Substitutions in a minibinder against a DUF1987 family protein

The target is a DUF1987 family protein from a Sphingobacteriaceae bacterium.

Target sequence, possibly a single domain: MSSETIHIEAQEDTPMVKHEIEGNSNVITIAGVSMPENTLDFYIPLLQQIDQVCSGAKKNKLIFHLEYMNSMSNKQVLKLISSTFKNDPELKVIWKFSNGDELIKMKGEEMRSILDGVDFSIEEAITL

Starting binder: SNLSESVKKSLRELIKYARENKLKDFTEIDNDEEGQEKIEKLAKDAGIDEDELFFALIMYTVDRVEKLV

Here is the predicted structure of the unmutated complex.
Amino acid sequence: MSSETIHIEAQEDTPMVKHEIEGNSNVITIAGVSMPENTLDFYIPLLQQIDQVCSGAKKNKLIFHLEYMNSMSNKQVLKLISSTFKNDPELKVIWKFSNGDELIKMKGEEMRSILDGVDFSIEEAITL
Amino acid sequence: SNLSESVKKSLRELIKYARENKLKDFTEIDNDEEGQEKIEKLAKDAGIDEDELFFALIMYTVDRVEKLV
């Protein structure tokens, strides 16, 4: 169906990114550790890829499950969400935090307060 | 408008920079040093935190911000 997919393997300092199509929705998951040595080298092309994928007619969902995120990555994550929301005002954001990770939970709460009008839920990740 | 003249001037410089770089919004404005310097100057002139200013700007297009000045 789709000729465009995003697939980035996790590295030591950069998250994995996986793009799946579920029904009529693009689902993009960003998970792991984000503290790249060169933040823009990772995030500029990622923003462009997400922007391209999410500018069509499909609905869009962004799922974040970061175990660590430095301050420079924080800015880039907000850029990703803001850009996608401008392309799709029905964007759904799911911010997951691991059990007991109050810092990541608080970062999600901060982002939700900044991103006024975005459908942004904060969820504890379910451990198997 | 209730923006000071120094803020309006800095905002017009930011808009000029964005248009010179063919940007439709401010999402990419921090991708180089000149854009970062424009954001820093505007934040200083407006007396607000630089990150707070940036996050407010990325929700708008250049055309929409231009109507404010």

All structures and binding outcomes described here are computed predictions, and none comes from a laboratory measurement.

1. The first mutant carries the binder substitutions D30Y and F54I. D30, in helix 2, forms a salt bridge with target K79, while F54, in helix 4, rests against target K75 and K79. Predicted binding is reduced, so the starting binder remains the working design. The mutant cannot be placed reliably on the target. Losing a charge partner and an aromatic surface beside these lysines may be responsible, but the effects cannot be separated.

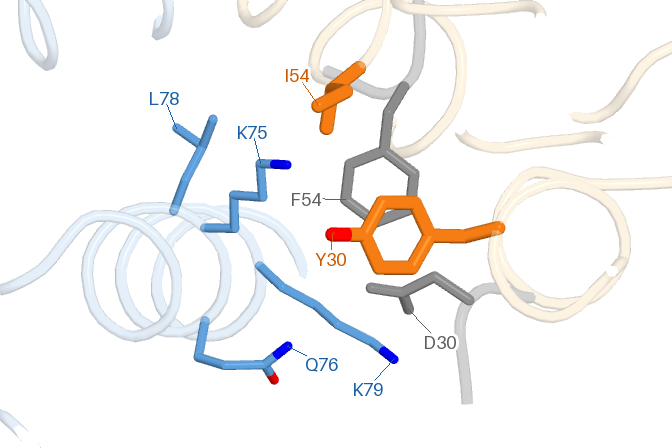
D30Y and F54I with target K75, Q76, L78 and K79, with old side chains in gray, new ones in orange and target residues in blue. The close-ups each come from a single predicted structure, whose polar contacts are dashed; the text follows the consensus of the predictions, so the two can differ.

2. T27W and F54D are made together. T27, in helix 2, lies against target K79, makes a backbone hydrogen bond with it and also hydrogen bonds to target K86; F54 contacts target K75 and K79. The mutant scores about level with the working design and is not kept. Its binding geometry is uncertain, so the tie is weak evidence that either new side chain fits.

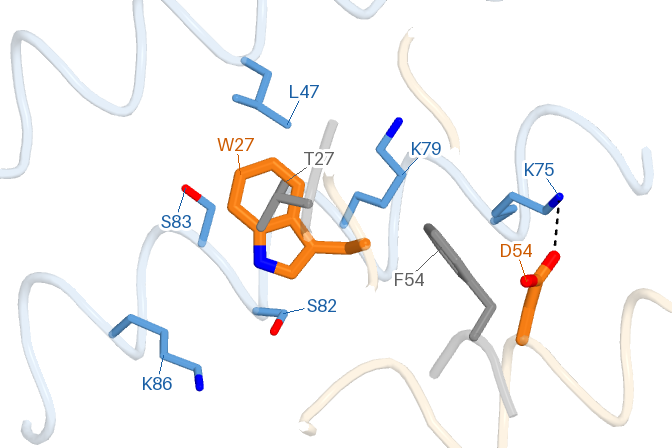
T27W and F54D with target L47, K75, K79, S82, S83 and K86.

3. I58V shortens a helix 4 residue that touches target K79 and S82 and makes backbone hydrogen bonds to target S82 and K86. Predicted binding is essentially unchanged, and I58 stays. Valine keeps those bonds and leans on target L78 instead, which may explain why it is tolerated. Elsewhere, binder T27 loses its hydrogen bond to target K86, and binder E28 approaches the like-charged target D51.

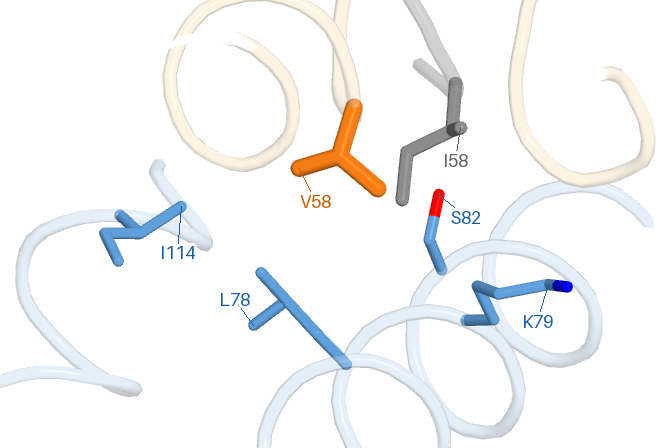
I58V with target L78, K79, S82 and I114.

4. E28L replaces a helix 2 glutamate that only grazes target Q48. The predicted effect is negative, and E28 is retained. No dependable arrangement of the complex emerges, and the marginal original contact does not account for the loss.

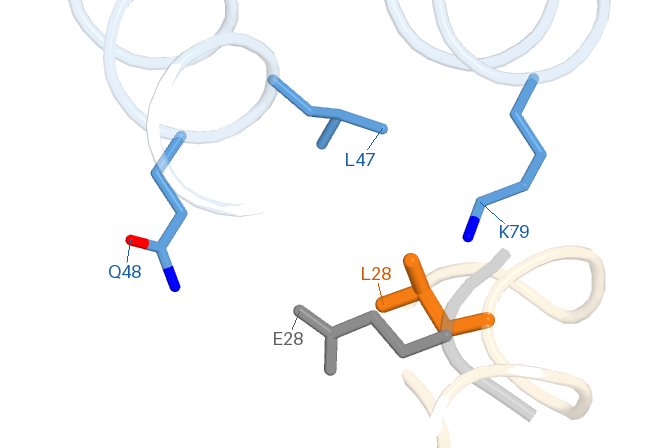
E28L with target L47, Q48 and K79.

5. V62I adds a carbon to a helix 5 residue that has no persistent contact with the target. Predicted binding is improved, and this mutant becomes the working design. Isoleucine makes no lasting contact either, so the interface offers no direct explanation.

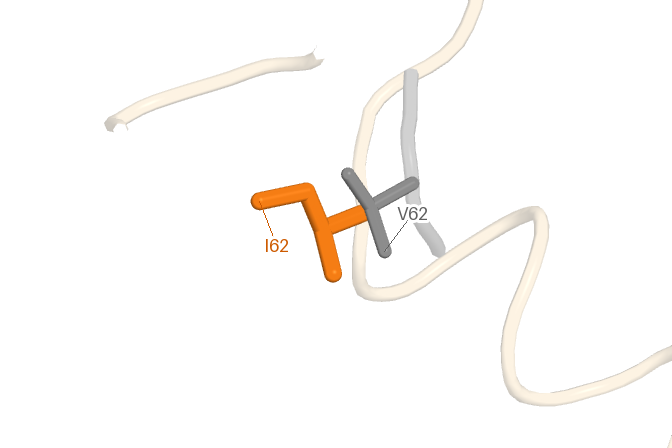
V62I, with no target residue near enough to draw.

6. D25E lengthens a loop aspartate that forms a salt bridge with target K86. The mutant scores below the working design and is dropped. Its position on the target is uncertain. Because the charge is preserved, the result suggests that the shorter reach of aspartate, or its influence on loop shape, matters.

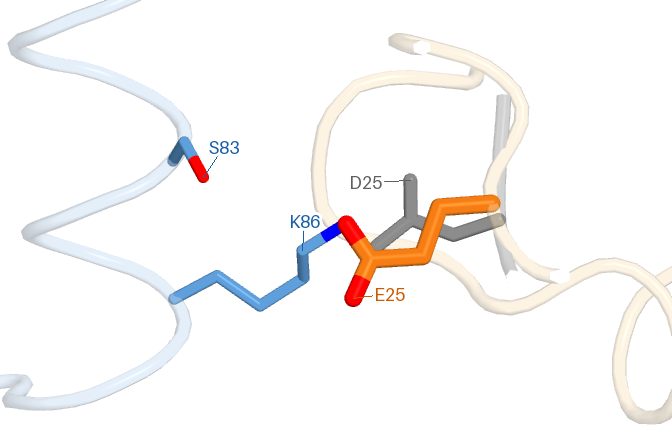
D25E, overlaid on the earlier design's pose, with target S83 and K86.

7. T27V exchanges a hydroxyl for a methyl group. In the working design, T27 makes a backbone hydrogen bond with target K79 and a hydrogen bond with target K86. The substitution is predicted to boost binding greatly and is carried forward. Valine gives up those bonds and sits against K79. Binder D30 gains packing and a backbone hydrogen bond with the same lysine, and binder I58 reaches target L78. A compact nonpolar group probably suits the hydrocarbon stem of K79 and lets neighboring residues settle against the target.

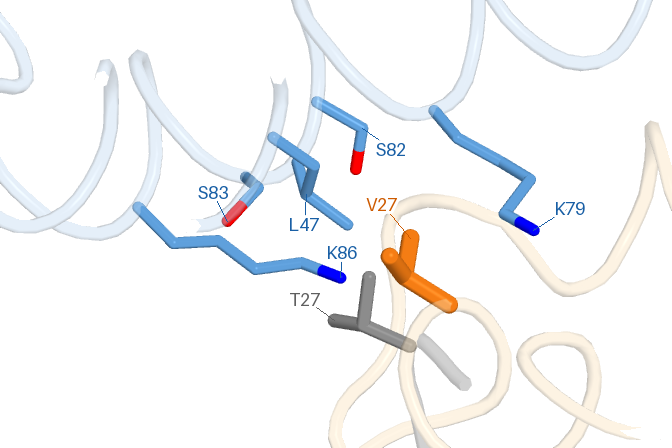
T27V with target L47, K79, S82, S83 and K86.

8. N31K alters a helix 2 asparagine that contacts target I44 and hydrogen bonds to target K79. Predicted binding is sharply reduced, and N31 stays. The mutant has no well-defined placement. A likely cause is that a hydrogen bond partner of K79 gives way to a longer side chain whose positive charge repels it.

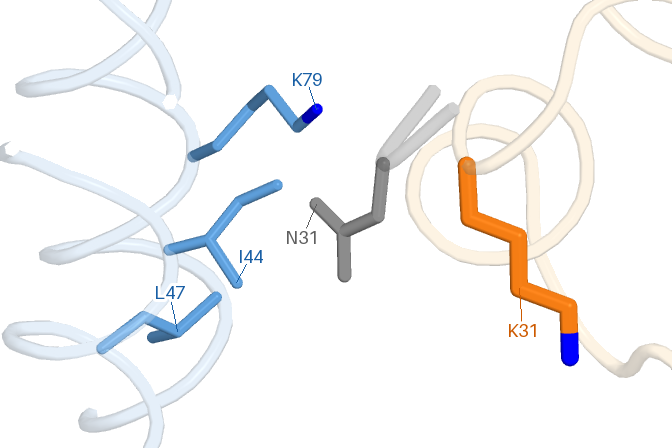
N31K with target I44, L47 and K79.

9. This mutant combines S1Q and M59Q. Binder S1 has no stable target contact, whereas the loop residue M59 lies against target S82, F85 and L115. The predicted effect is strongly negative, and neither substitution is kept. Q1 stays uninvolved, and Q59 merely brushes target S82, F85 and K86. Binder D30 loses its backbone hydrogen bond to target K79, while binder I58 loses its packing with K79 and its backbone bond to target S82. Polar glutamine probably replaces methionine poorly on this hydrophobic patch, although M59Q is not tested alone.

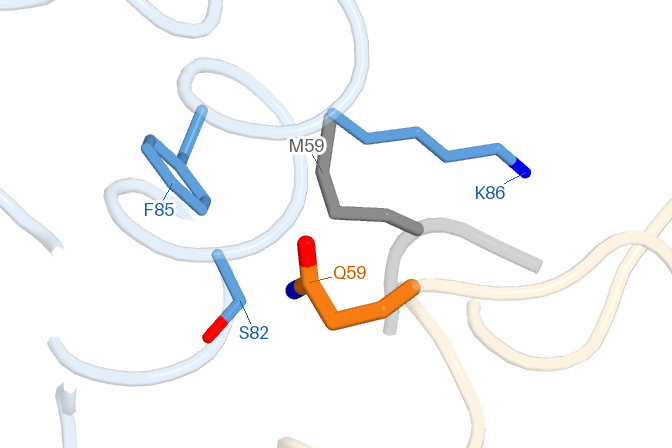
M59Q with target S82, F85 and K86, with the old binder overlaid on the new pose.

10. T61F puts an aromatic ring at a loop position with no regular target contact. The mutant scores far below the working design and is discarded. F61 only skims target K86, and the binder shifts, bringing its F26 against target K79 and its D30 into a hydrogen bond with target Q76. The D30 and I58 contacts lost in mutant 9 disappear here too, suggesting that the bulky ring favors a poorer seating.

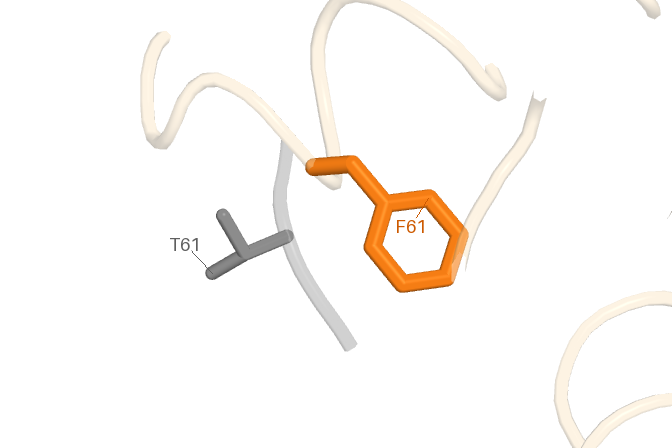
T61F, with no target residue within drawing range.

11. E40A, in helix 3, is paired with T61F; neither original residue engages the target consistently. The pair is predicted to diminish binding greatly, and the working design stands. A40 makes no lasting contact, and F61 again grazes target K86. The binder moves so that its F26 meets target K79, S82 and S83, and the same D30 and I58 contacts are lost. The resemblance to mutant 10 points to T61F as the main cause.

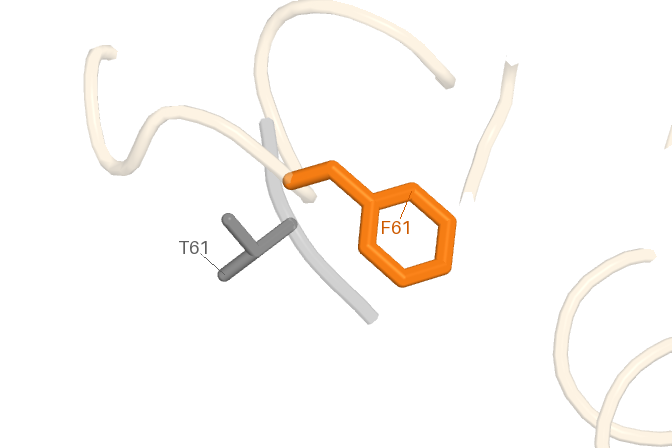
T61F in the double mutant, with no target residue near enough to draw.

12. M59H and Y60R change adjacent loop residues. M59 contacts target S82, F85 and L115, and Y60 lightly touches target K86. Predicted binding is much reduced, and both originals are retained. The complex cannot be modelled with confidence. Histidine may suit the hydrophobic patch poorly, and arginine may be repelled by K86, but their contributions are unresolved.

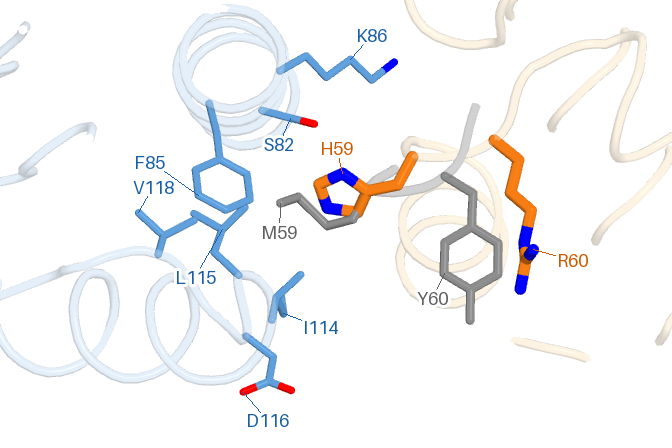
M59H and Y60R with target S82, F85, K86, I114, L115, D116 and V118.

13. E37A removes a charge from helix 3, at a position without a sustained target contact. The predicted effect is about neutral, and the substitution is not adopted. Alanine also stays clear of the target, consistent with a position that contributes little to the interface.

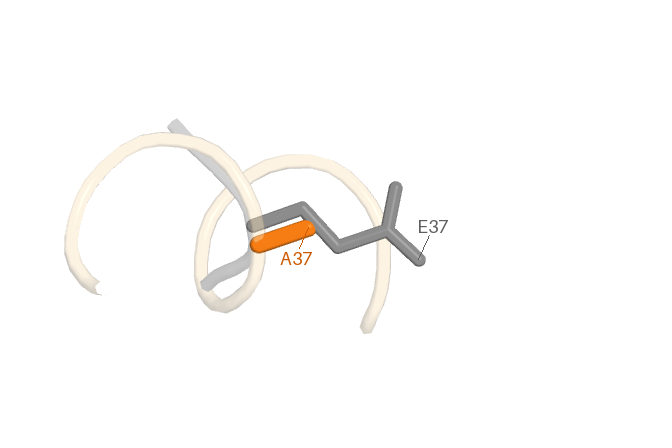
E37A, with no target residue within drawing range.

14. I58A truncates a residue that now contacts target L78, K79 and S82 and makes backbone hydrogen bonds to target S82 and K86. The mutant is far inferior by the score, so I58 stays. The binder repositions, with A58 against target I114. Binder F26, E50 and D51 pick up target L78, K75 and S71, respectively, while binder D30, N31 and M59 lose interactions with target K79, I44 and S82. Since valine is tolerated in mutant 3, alanine is probably too small to hold helix 4 in place.

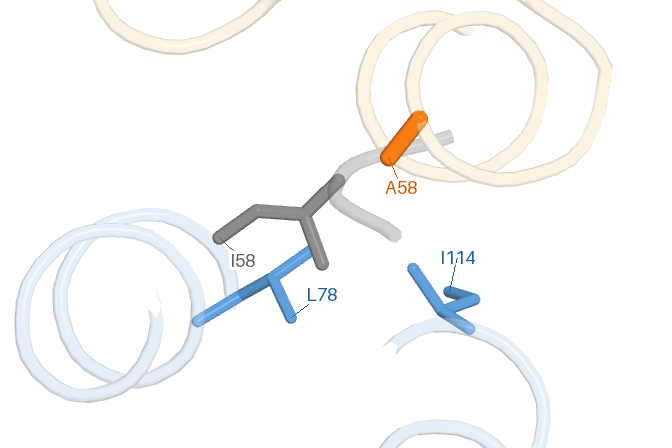
I58A with target L78 and I114, with the old binder overlaid on the new pose.

15. V27I enlarges the valine that rests on target K79. The predicted effect is strongly negative, and V27 is retained. Isoleucine touches target S82 and S83 as well as K79, so lost contacts do not explain the result. The extra carbon may crowd a site that valine already fills.

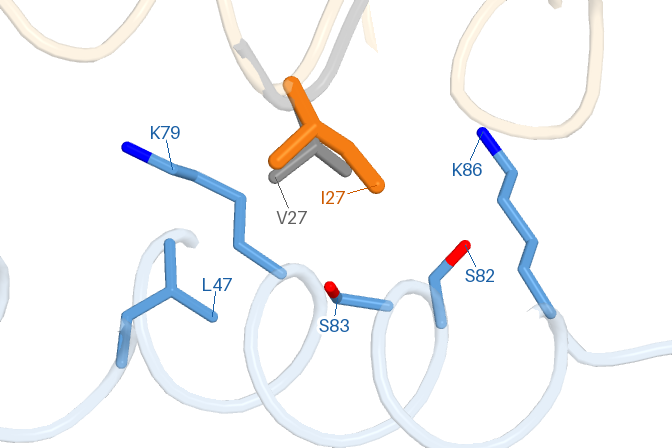
V27I with target L47, K79, S82, S83 and K86.

16. R19K and F55N are introduced together. R19, in helix 1, has no persistent target contact, while F55, in helix 4, lies against target L78 and I114. The mutant scores above the working design and replaces it. K19 remains off the interface, and N55 keeps the I114 contact. Binder D30 gains a hydrogen bond to target Q76, and binder I58 leaves L78. A smaller residue at position 55 may allow a favorable adjustment, but neither substitution can be credited alone.

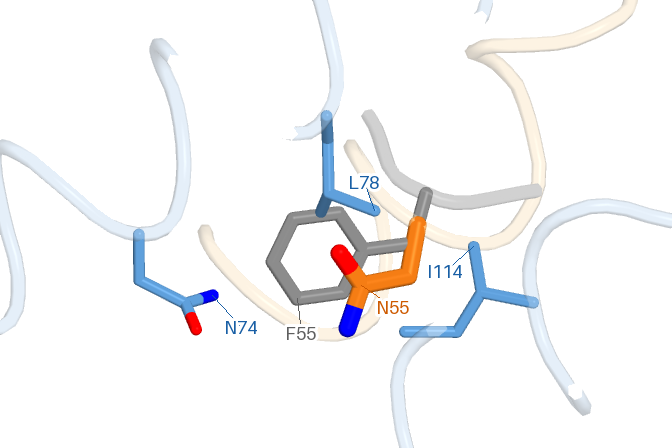
F55N with target N74, L78 and I114.

17. E66R reverses the charge of a helix 5 residue that does not regularly meet the target. Predicted binding is about unchanged, and E66 stays. Arginine reaches target F85 and G117 as the binder shifts. Binder K24 and D25 gain hydrogen bonds to target K86 and S83, respectively, and binder E50 pairs with target K75. However, D25 loses its salt bridge to K86, and binder D30 loses its salt bridge and packing with K75. The gains and losses appear to cancel.

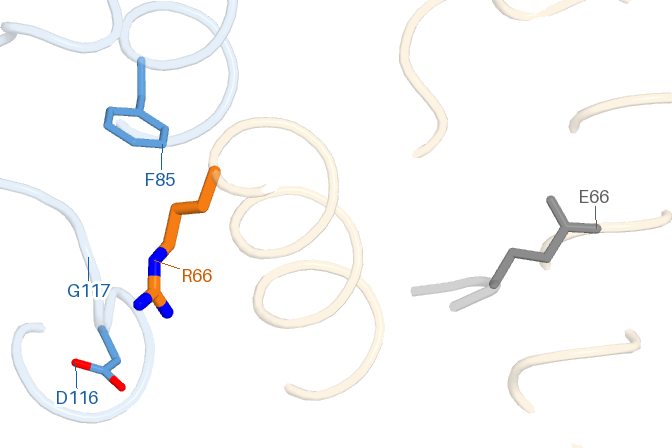
E66R with target F85, D116 and G117, with the old binder overlaid on the new pose.

18. T61F is now made in the working design containing K19 and N55, where T61 still lacks a stable target contact. Predicted binding is greatly reduced, and threonine is kept. F61 finds no lasting partner, and the binder shifts, placing its F26 against target K79 and S82. Binder I58 regains target L78, but the D30 and I58 contacts lost in mutant 10 are lost again. The ring seems to act indirectly, by changing how the binder sits.

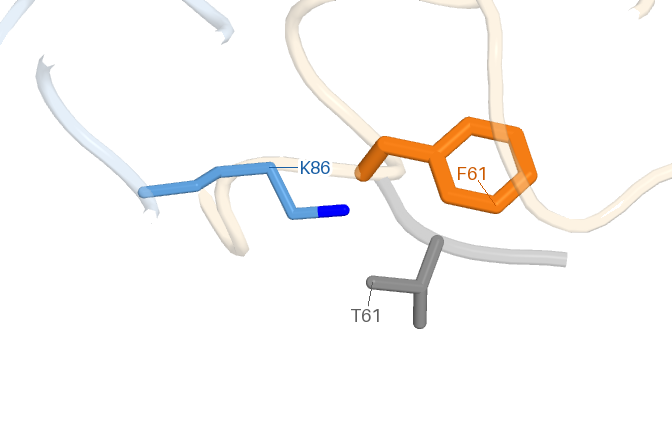
T61F with target K86.

19. V27N and N55A replace binder residues that contact target K79 and I114, respectively. The mutant scores far below the working design and is not kept. A55 still touches I114, and N27 hydrogen bonds with target K79 and K86. Binder D30, however, loses its packing with target K75 and K79 and its backbone bond to K79. This partly reverses the changes seen with T27V and suggests that a polar residue at position 27 is unfavorable, though N55A may contribute.

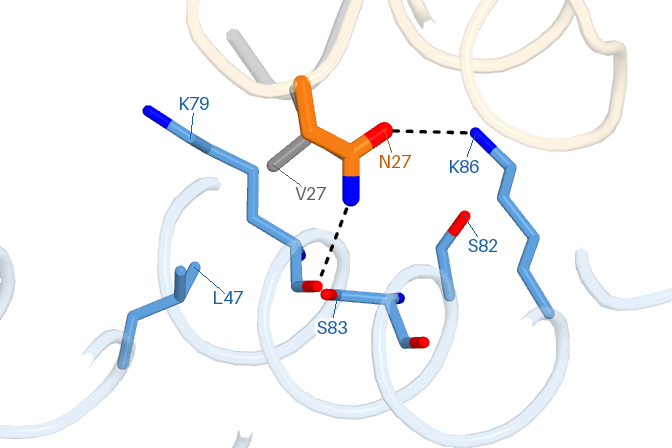
V27N with target L47, K79, S82, S83 and K86.

The best design overall is mutant 16, which carries R19K, T27V, F55N and V62I. It scores far above the starting binder, and its interface is predicted with confidence.

Final binder: SNLSESVKKSLRELIKYAKENKLKDFVEIDNDEEGQEKIEKLAKDAGIDEDELFNALIMYTIDRVEKLV

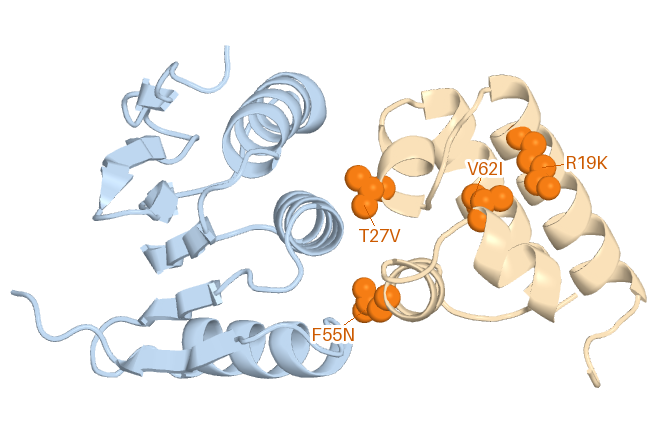
The final complex, with the target in pale blue, the binder in pale orange and side chains that differ from the start as orange spheres.

The predictions favor a binder that surrounds target K79 with both polar and nonpolar groups. Binder D30 forms salt bridges with target K75 and K79 and hydrogen bonds to target Q76, while the neutral amide of binder N31 bonds to K79 and rests on target I44. Binder V27, F54 and I58 provide nonpolar packing around the same lysine. Valine is the best residue tried at position 27, and position 58 favors a branched hydrophobic side chain. The need for an aromatic ring at position 54 is not tested in isolation.

Beyond this center, the predictions favor aspartate at binder position 25, paired with target K86, and methionine at position 59, against target S82, F85 and L115. Position 55 can contact target I114 without a large ring. They disfavor lysine at 31, glutamate at 25, leucine at 28, isoleucine at 27, alanine at 58 and phenylalanine at 61, and probably polar residues at 27 and 59. Additional contacts alone do not ensure better predicted binding, and mutants that loosen the hold of binder D30 and I58 on target K79 and S82 consistently fare poorly.